# Fitting a nanobody to a mixed polar and hydrophobic site

Burying a greasy side chain is usually favorable, but burying a charge without a partner is costly, and this site on dinitrogenase iron-molybdenum cofactor biosynthesis protein put both kinds of group close together. A helix carrying glutamates and a lysine lay beside an exposed methionine and threonine-rich loops. All structures and effects described here came from computation, with nothing measured at the bench.

Target sequence: MKIGISSTGKDLTATVDQRFGRCPYFLMVDTDTMHTTAVANRQAQAGGGAGIQAAQELANAGVHAVISGNVGPNAFRTLQAAGIEIITGVSGTAAEAVEQYQKGRLSSSQKPSVDSHHGARTEER

Starting nanobody (VHH): QVQLQESGGGLVQAGGSLRLSCAASGSIYRVFLMGWYRQAPGKQRELVAHSTSVGITNYADSVKGRFTISRDNAKNTVYLQMNSLKPEDTAVYYCNAIALLSRSRAGQYWGQGTQVTVSS

Predicted complex (target, then binder):
């Protein structure tokens, strides 16, 4: 099973990024082998639509689940439309997040995260 | 903060067996991933096998069926049983680990390497 993790860095020693659409990297993890690749998020500096574009890129990569801190409404809708499981409220290292996911300790989120940030990027979470 | 100590390398004839071990020590909350890479002269370092603390394993195609990785989580130790050794298995074998120092801090660590030489 392939999962995507919003990450502050290029490997599992990095932390889960609290921003789905603006994280610098997505870690793509095969949970059956632990093979991991880092994909730079080209949308991290986009003026708008970063969350939607990131969600579409993860859908095109065939991920079954996403792990992040927060996922804004537009990204959430895009991921949900692709049938991708959405897990939010996760912090700490990506390695711990993967381990907790494999143990069944993480629950799917049923609604997008509420974002108190200001500016044009409210849709980017 | 974390050190990896390897042992078990050496010289063996083709068809023989060796068992490598690697122990992680230091200020460790949990060892998430441990495994083995190898590097032959003139080649890039390649994954041989790795294992998570919950038993998820992965092997290079070239060693599947001949090598077995196992862990003793209580001792933070990983083992590589290498059977049916071939001359092309000759390389320096490096222990590798991803260790959690806390829930929010982790590092990747490497051993010094142990030579495995398989004679024909």
């Amino acid at each position: 099973m392939k999962i995507g993790i919003s990450s502050t860095g290029k490997d599992l020693t990095a932390t889960v990024d609290q921003r789905f659409g603006r994280c610098p990297y997505f870690l793509m993890v095969d949970t059956d082998t632990m093979h991991t690749t880092a994909v730079a998020n080209r949308q991290a500096q986009a003026g708008g639509g970063a969350g939607i574009q990131a969600a579409q890129e993860l859908a095109n990569a065939g991920v079954h689940a996403v792990i992040s801190g927060n996922v804004g409404p537009n990204a959430f809708r895009t991921l949900q439309a692709a049938g991708i499981e959405i897990i939010t409220g996760v912090s700490g290292t990506a390695a711990e997040a993967v381990e907790q996911y494999q143990k069944g300790r993480l629950s799917s989120s049923q609604k997008p995260s509420v974002d108190s940030h200001h500016g044009a990027r409210t849709e980017e979470r | 903060q974390v050190q990896l100590q390897e042992s078990g390398g050496g010289l063996v004839q083709a068809g023989g067996s060796l068992r490598l071990s690697c122990a992680a020590s230091g200020s460790i909350y949990r060892v998430f991933l441990m495994g083995w890479y190898r590097q032959a002269p003139g080649k890039q370092r390649e994954l041989v096998a790795h294992s998570t603390s919950v038993g998820i394993t992965n092997y290079a195609d070239s060693v599947k069926g001949r090598f077995t990785i196992s862990r003793d989580n209580a001792k933070n130790t990983v083992y590589l049983q290498m059977n049916s050794l071939k001359p092309e298995d000759t390389a320096v074998y490096y222990c590798n680990a991803i260790a959690l120092l806390s829930r929010s801090r982790a590092g990747q660590y490497w051993g010094q390497g142990t030579q495995v030489t398989v004679s024909s």

Numbering runs sequentially along each chain, without an antibody scheme. Substitutions always refer to the binder.

At the start, binder F32 in CDR1 rested against target L12, M34, A95, V98 and E99. Binder R30 formed a salt bridge with target E99, to which binder S53 also hydrogen-bonded. Binder H50 and R103 made hydrogen bonds to the backbone of target T33 and T93, respectively. Each round was built on, and compared with, the best design so far.

## Round 1: F32Y/L100Y

F32Y/L100Y greatly underperformed the starting design in silico and was dropped. The variant could not be placed reliably on the target. Tyrosine may have pushed a hydroxyl into the largely nonpolar surroundings of binder F32, or been too bulky at CDR3 position 100, where leucine had only grazed target T93, A95 and E96.

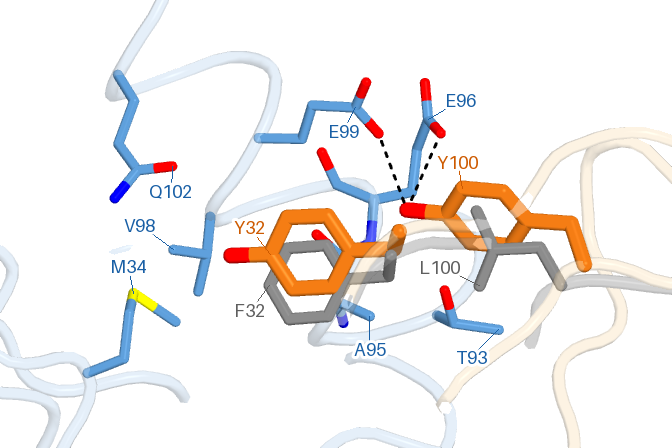
F32Y/L100Y near target M34, A95, E96 and E99, with old side chains gray, new ones orange and target residues blue. In every panel, a dashed line is a polar contact in that particular model; a bond that most other predictions lack is treated as absent in the text.

## Round 2: V54F/L100M

With V54F/L100M, predicted affinity was much higher, and this became the best design so far. In CDR2, valine had hardly reached the target helix, whereas phenylalanine lay against target M34, E99 and Q102. Methionine at 100 settled onto target A95 and E96. Both probably buried more surface, since even polar side chains offer carbon stems to rest on, but their shares could not be separated.

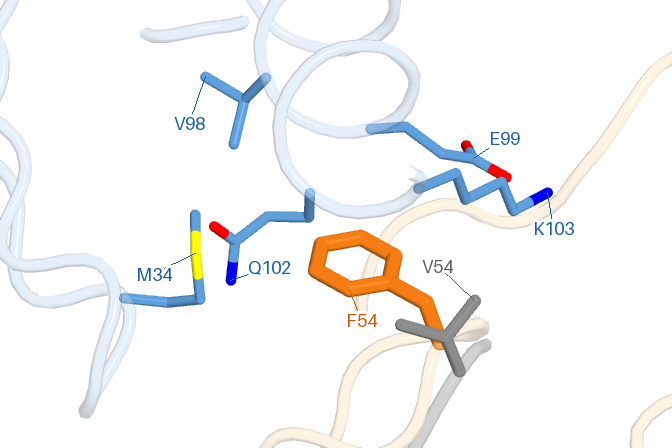
V54F beside target M34, E99 and Q102.

## Round 3: R103K/A106T

Predicted binding was sharply reduced by R103K/A106T, which was discarded. No dependable binding mode emerged. In CDR3, R103 had by now added a salt bridge with target E96 to its backbone hydrogen bond, and A106 sat against target T13. Lysine's shorter reach or threonine's extra bulk could have been responsible.

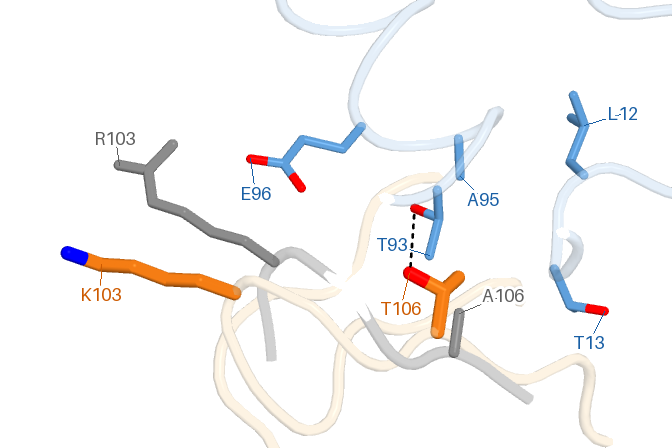
R103K/A106T near target T13, T93 and E96.

## Round 4: R30Y/I98S

R30Y/I98S had a strongly negative predicted effect and was not kept. Binder R30 had been pairing with target E96 and E99, and tyrosine could not supply that charge. I98 in CDR3 only brushed target L12 and T13 but may have supported its own loop. The variant's position was too uncertain to tell these explanations apart.

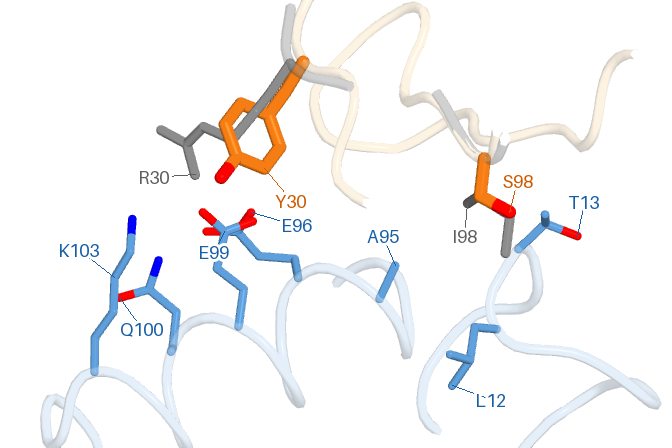
R30Y/I98S laid onto the earlier design's pose, near target L12, T13, E96 and E99.

## Round 5: V31I/F54L

The modelled interface deteriorated with V31I/F54L, so the round 2 design stayed. CDR1 position 31 made no lasting target contact with either residue. Leucine at 54 lay against target Q102 and K103 but gave up M34 and E99, suggesting that it could not cover the same surface as a flat ring.

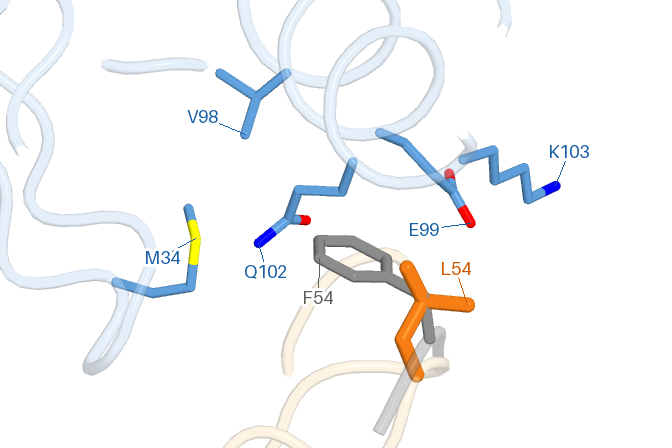
F54L beside target M34, E99, Q102 and K103.

## Round 6: I56M/R105D

I56M/R105D left predicted binding essentially unchanged and was not adopted. In CDR2, methionine kept target M34 and exchanged T33 for D32. Binder F54 gained target K103, while binder H50 and T52 lost their packing on target M34. Reversing the charge at CDR3 position 105 was tolerated in this pair, plausibly because either residue only skimmed target T93.

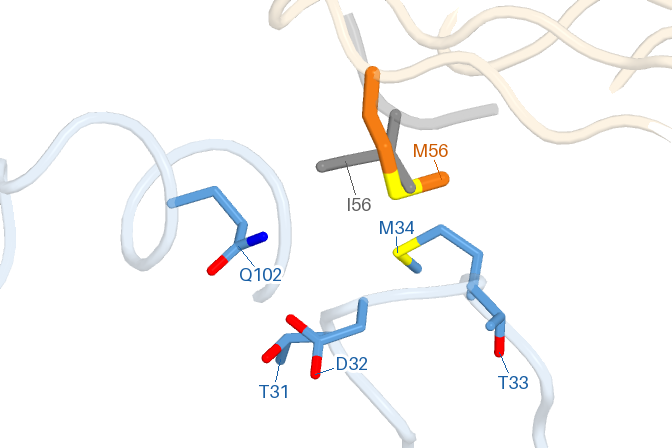
I56M beside target D32, T33 and M34.

## Round 7: R30P/G107S

R30P/G107S underperformed by a wide margin in silico and was set aside. Its placement on the target was unresolved. Proline, like tyrosine earlier, could not form the salt bridges with target E96 and E99, and it may also have distorted CDR1. Replacing the flexible CDR3 glycine, at the fringe of target T13, could have added strain.

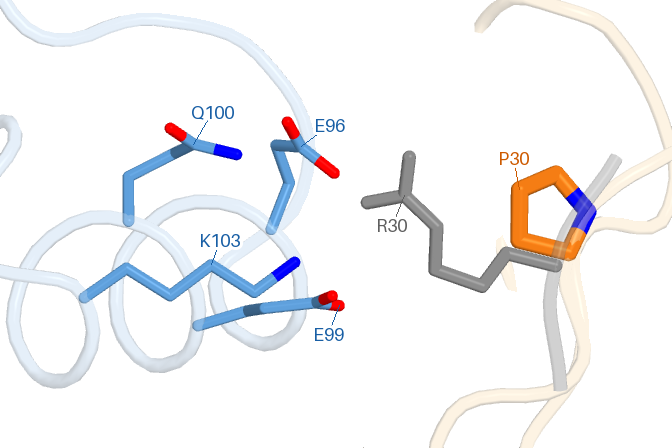
R30P laid onto the earlier design's pose, near target E96 and E99.

## Round 8: N58T/M100I

Predicted affinity stayed about level with N58T/M100I, and neither substitution was carried forward. Threonine at CDR2 position 58 still leaned on target T33 and added a hydrogen bond to its backbone, without net benefit for the pair. Isoleucine covered target A95 and E96 as methionine had, so that contact did not appear to need sulfur.

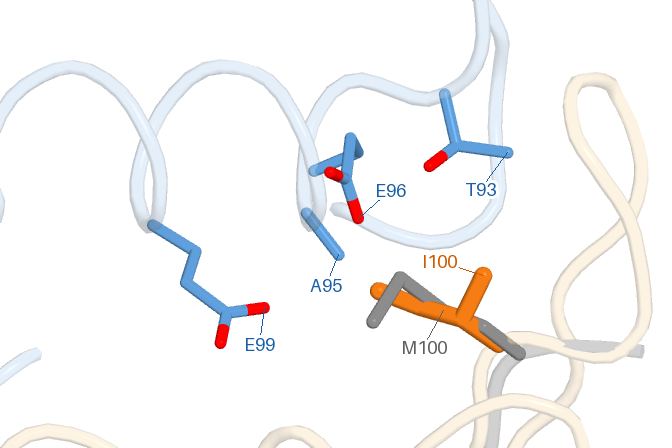
M100I beside target A95 and E96.

## Round 9: L33V/F54L

For L33V/F54L the predicted effect was strongly negative, and the round 2 design remained. No trustworthy complex was obtained. The ring that covered target M34, E99 and Q102 was gone again, but the setback exceeded that of round 5. Shortening CDR1 residue L33 may therefore have contributed, although its faint contact with target M34 did not explain why.

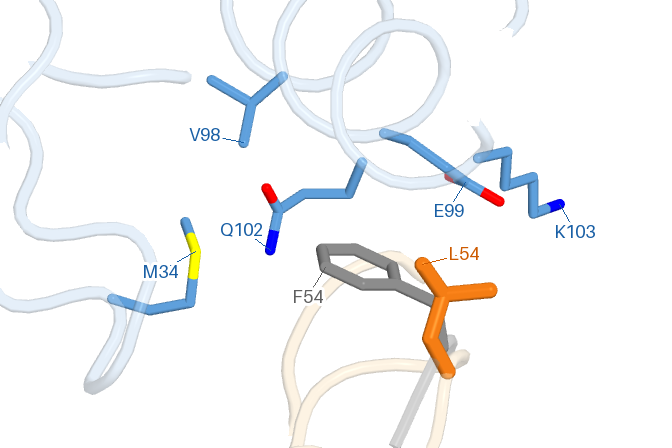
F54L laid onto the earlier design's pose, near target M34, E99 and Q102.

## Round 10: I56S/S104W

The modelled interface improved with I56S/S104W, which became the best design so far. At CDR3 position 104, serine had merely skirted the target loops, but tryptophan lay on target S91 and G92. Glycine leaves backbone exposed, which plausibly suited a broad ring.

Serine at 56 gave up isoleucine's contacts with target T33 and M34. Binder T52 and F54 also left target M34, while binder L33 moved onto it and F54 gained target V98 and K103. Tryptophan seemed the likelier source of the gain, though it was not tested alone.

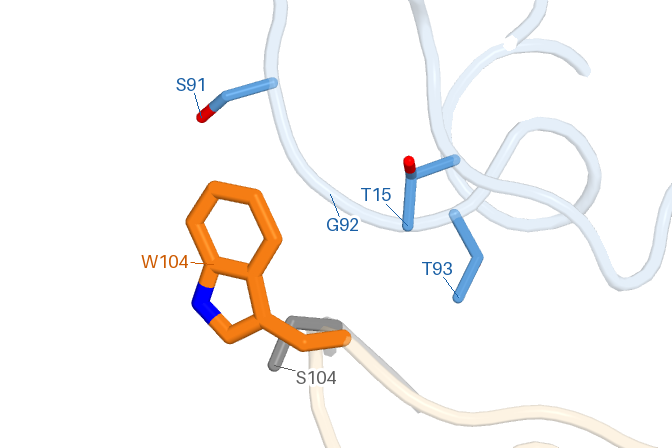
S104W beside target S91 and G92.

## Round 11: F54V/W104S

F54V/W104S gave much lower predicted affinity and was rejected. Valine kept target Q102 and K103 but lost V98 and E99, and serine no longer covered target S91 and G92. Binder F32 also lost target L12, binder L33 lost target M34, and binder R30 sat near the like charge of target K103. Removing both rings apparently loosened the wider fit.

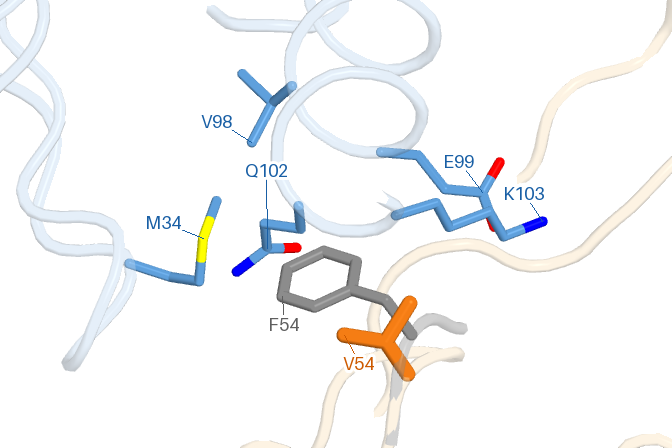
F54V beside target V98, E99, Q102 and K103.

## Round 12: F32Y/S102A

Predicted binding fell steeply with F32Y/S102A, leaving the round 10 design in place. The variant found no well-defined orientation. Binder S102 in CDR3 had only a marginal contact with target T93. Because F32Y had now fared badly with different partners, a poor fit of its hydroxyl around target L12, M34 and V98 was the simplest inference.

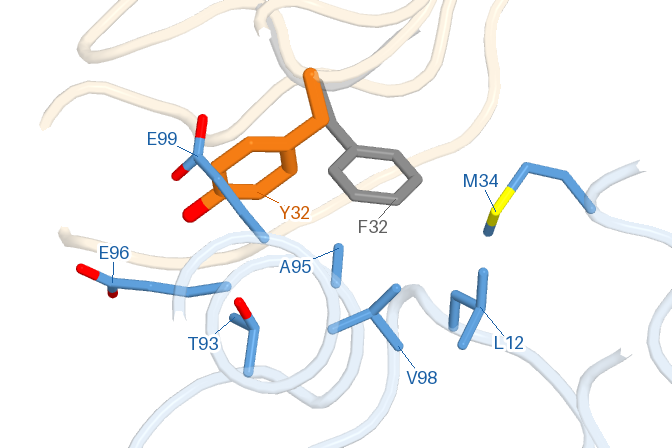
F32Y laid onto the earlier design's pose, near target L12, M34, A95 and V98.

## Round 13: Y29K/L33I

The predicted effect of Y29K/L33I was roughly neutral, and it was not retained. CDR1 position 29 stayed peripheral to target E96, with no salt bridge from the new lysine. Isoleucine preserved leucine's nonpolar contact with target M34, while binder F54 traded target V98 for M34.

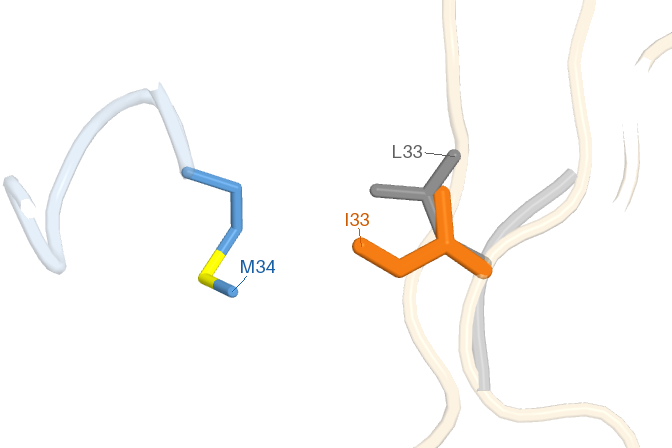
L33I beside target M34.

## Round 14: F32M/N58R

The modelled interface deteriorated severely with F32M/N58R, which was dropped. No credible arrangement of the complex resulted. Flexible methionine may have filled the space between target L12, M34 and the helix less well than a rigid ring. A long, charged arginine might also have fitted poorly where asparagine had rested on target T33.

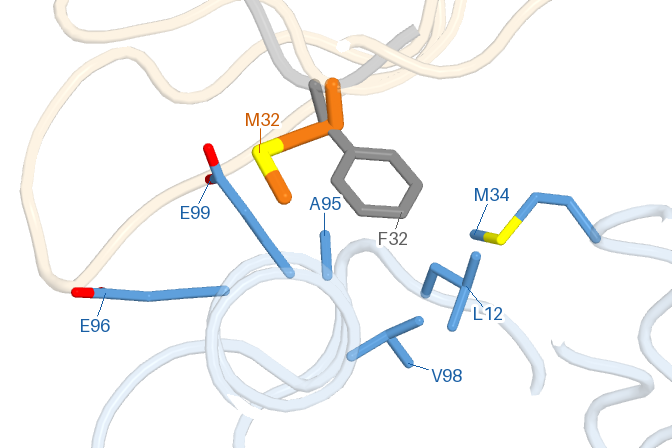
F32M near target L12, M34, A95 and V98.

## Round 15: F54V/M100L

F54V/M100L, which reversed round 2, underperformed heavily in silico and was not kept. Valine again lost target V98 and E99, leucine only grazed target A95 and E96, and binder F32 lost target L12. Binder W104 was still present, so it evidently could not make up for thinner coverage of the helix.

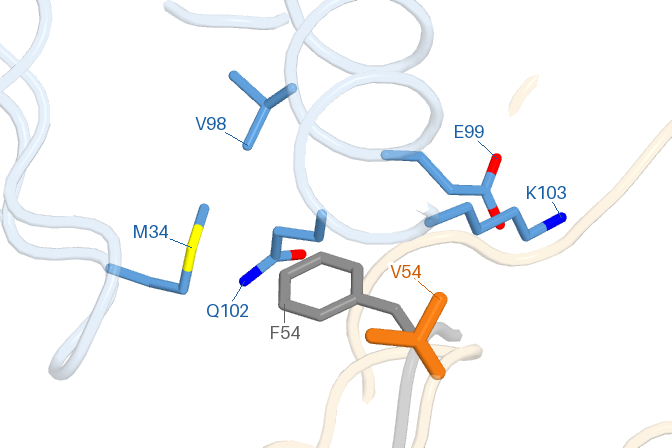
F54V beside target V98, E99, Q102 and K103.

## Round 16: F32N/T52M

Predicted affinity was far lower for F32N/T52M, so it was discarded. The modelling did not settle on a reliable complex. Asparagine put a small polar group where phenylalanine had met target L12, M34, A95 and V98, probably forfeiting hydrophobic burial. Methionine at CDR2 position 52, previously just within reach of target M34, may have added crowding.

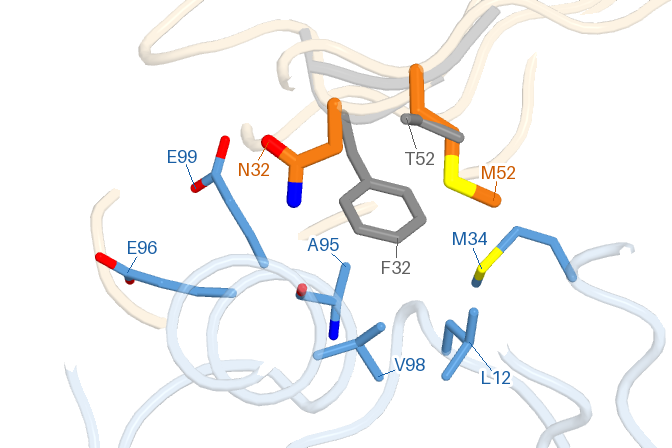
F32N/T52M laid onto the earlier design's pose, near target L12, M34 and V98.

## Round 17: F54L/W104D

F54L/W104D greatly reduced predicted binding and was set aside. Leucine reached target Q102 and K103 but missed V98 and E99, while aspartate hardly met the loop that tryptophan had covered. Binder L33 lost target M34, and binder R30 approached target K103. As in round 11, smaller side chains seemed unable to replace the rings.

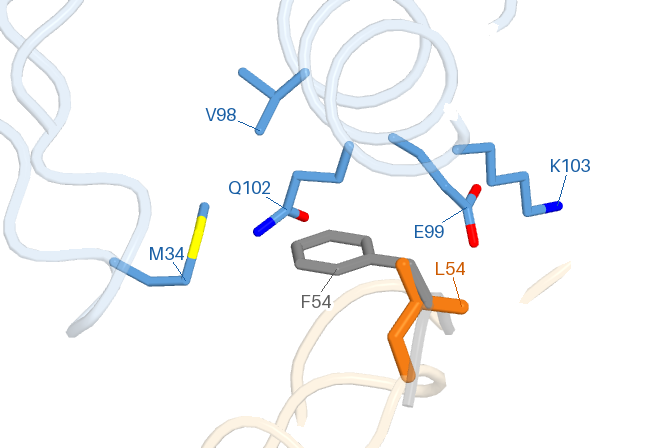
F54L beside target V98, E99, Q102 and K103.

## Round 18: L33M/R103K

Predicted binding was about the same with L33M/R103K, and the round 10 design stood. Methionine maintained the contact with target M34. Lysine kept the backbone hydrogen bond to target T93, hydrogen-bonded to target S91 and lay against target G92. This tolerance cast suspicion on A106T in round 3, although that earlier design had an R103 salt bridge to lose.

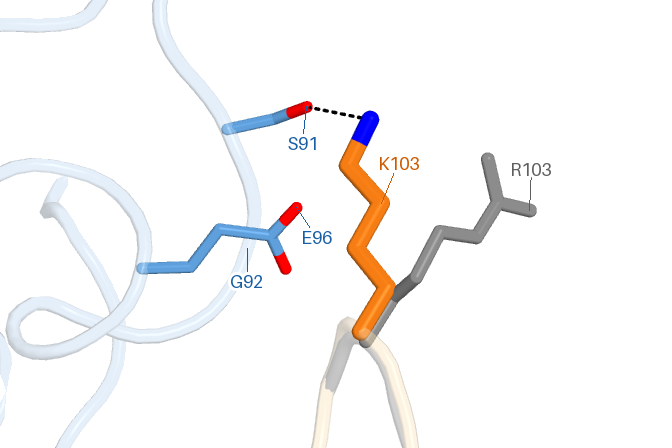
R103K near target S91, G92 and E96.

## What the target wants from a binder

The best design overall came from round 10. It carried V54F/I56S/L100M/S104W and far outperformed the start in silico.

Final sequence: QVQLQESGGGLVQAGGSLRLSCAASGSIYRVFLMGWYRQAPGKQRELVAHSTSFGSTNYADSVKGRFTISRDNAKNTVYLQMNSLKPEDTAVYYCNAIAMLSRWRAGQYWGQGTQVTVSS

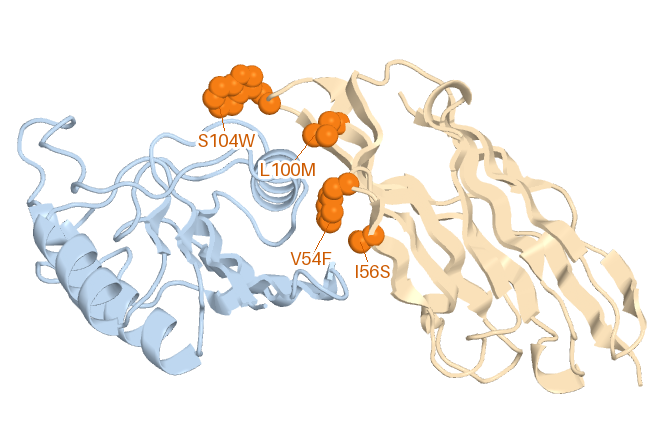
The final complex, with the target pale blue, the binder pale orange and side chains that differ from the start as orange spheres.

The predictions favored aromatic rings at key binder positions: F32 among target L12, M34, A95, V98 and E99; F54 along the helix from target V98 to K103; and W104 over target S91 and G92. Methionine or isoleucine at 100 suited target A95 and E96, and leucine, isoleucine or methionine at 33 suited target M34.

They also favored keeping binder R30 opposite target E96 and E99. The hydrogen bonds from binder H50, S53 and R103 persisted in the final design, though H50 and S53 were never varied. Binder positions 29, 56 and 105 appeared permissive.

The substitutions to avoid, by these predictions, were tyrosine, methionine or asparagine at 32, valine or leucine at 54, small polar residues at 104, and loss of the positive charge at 30. Since substitutions always came in pairs, the preferences that recurred with different partners were the best supported.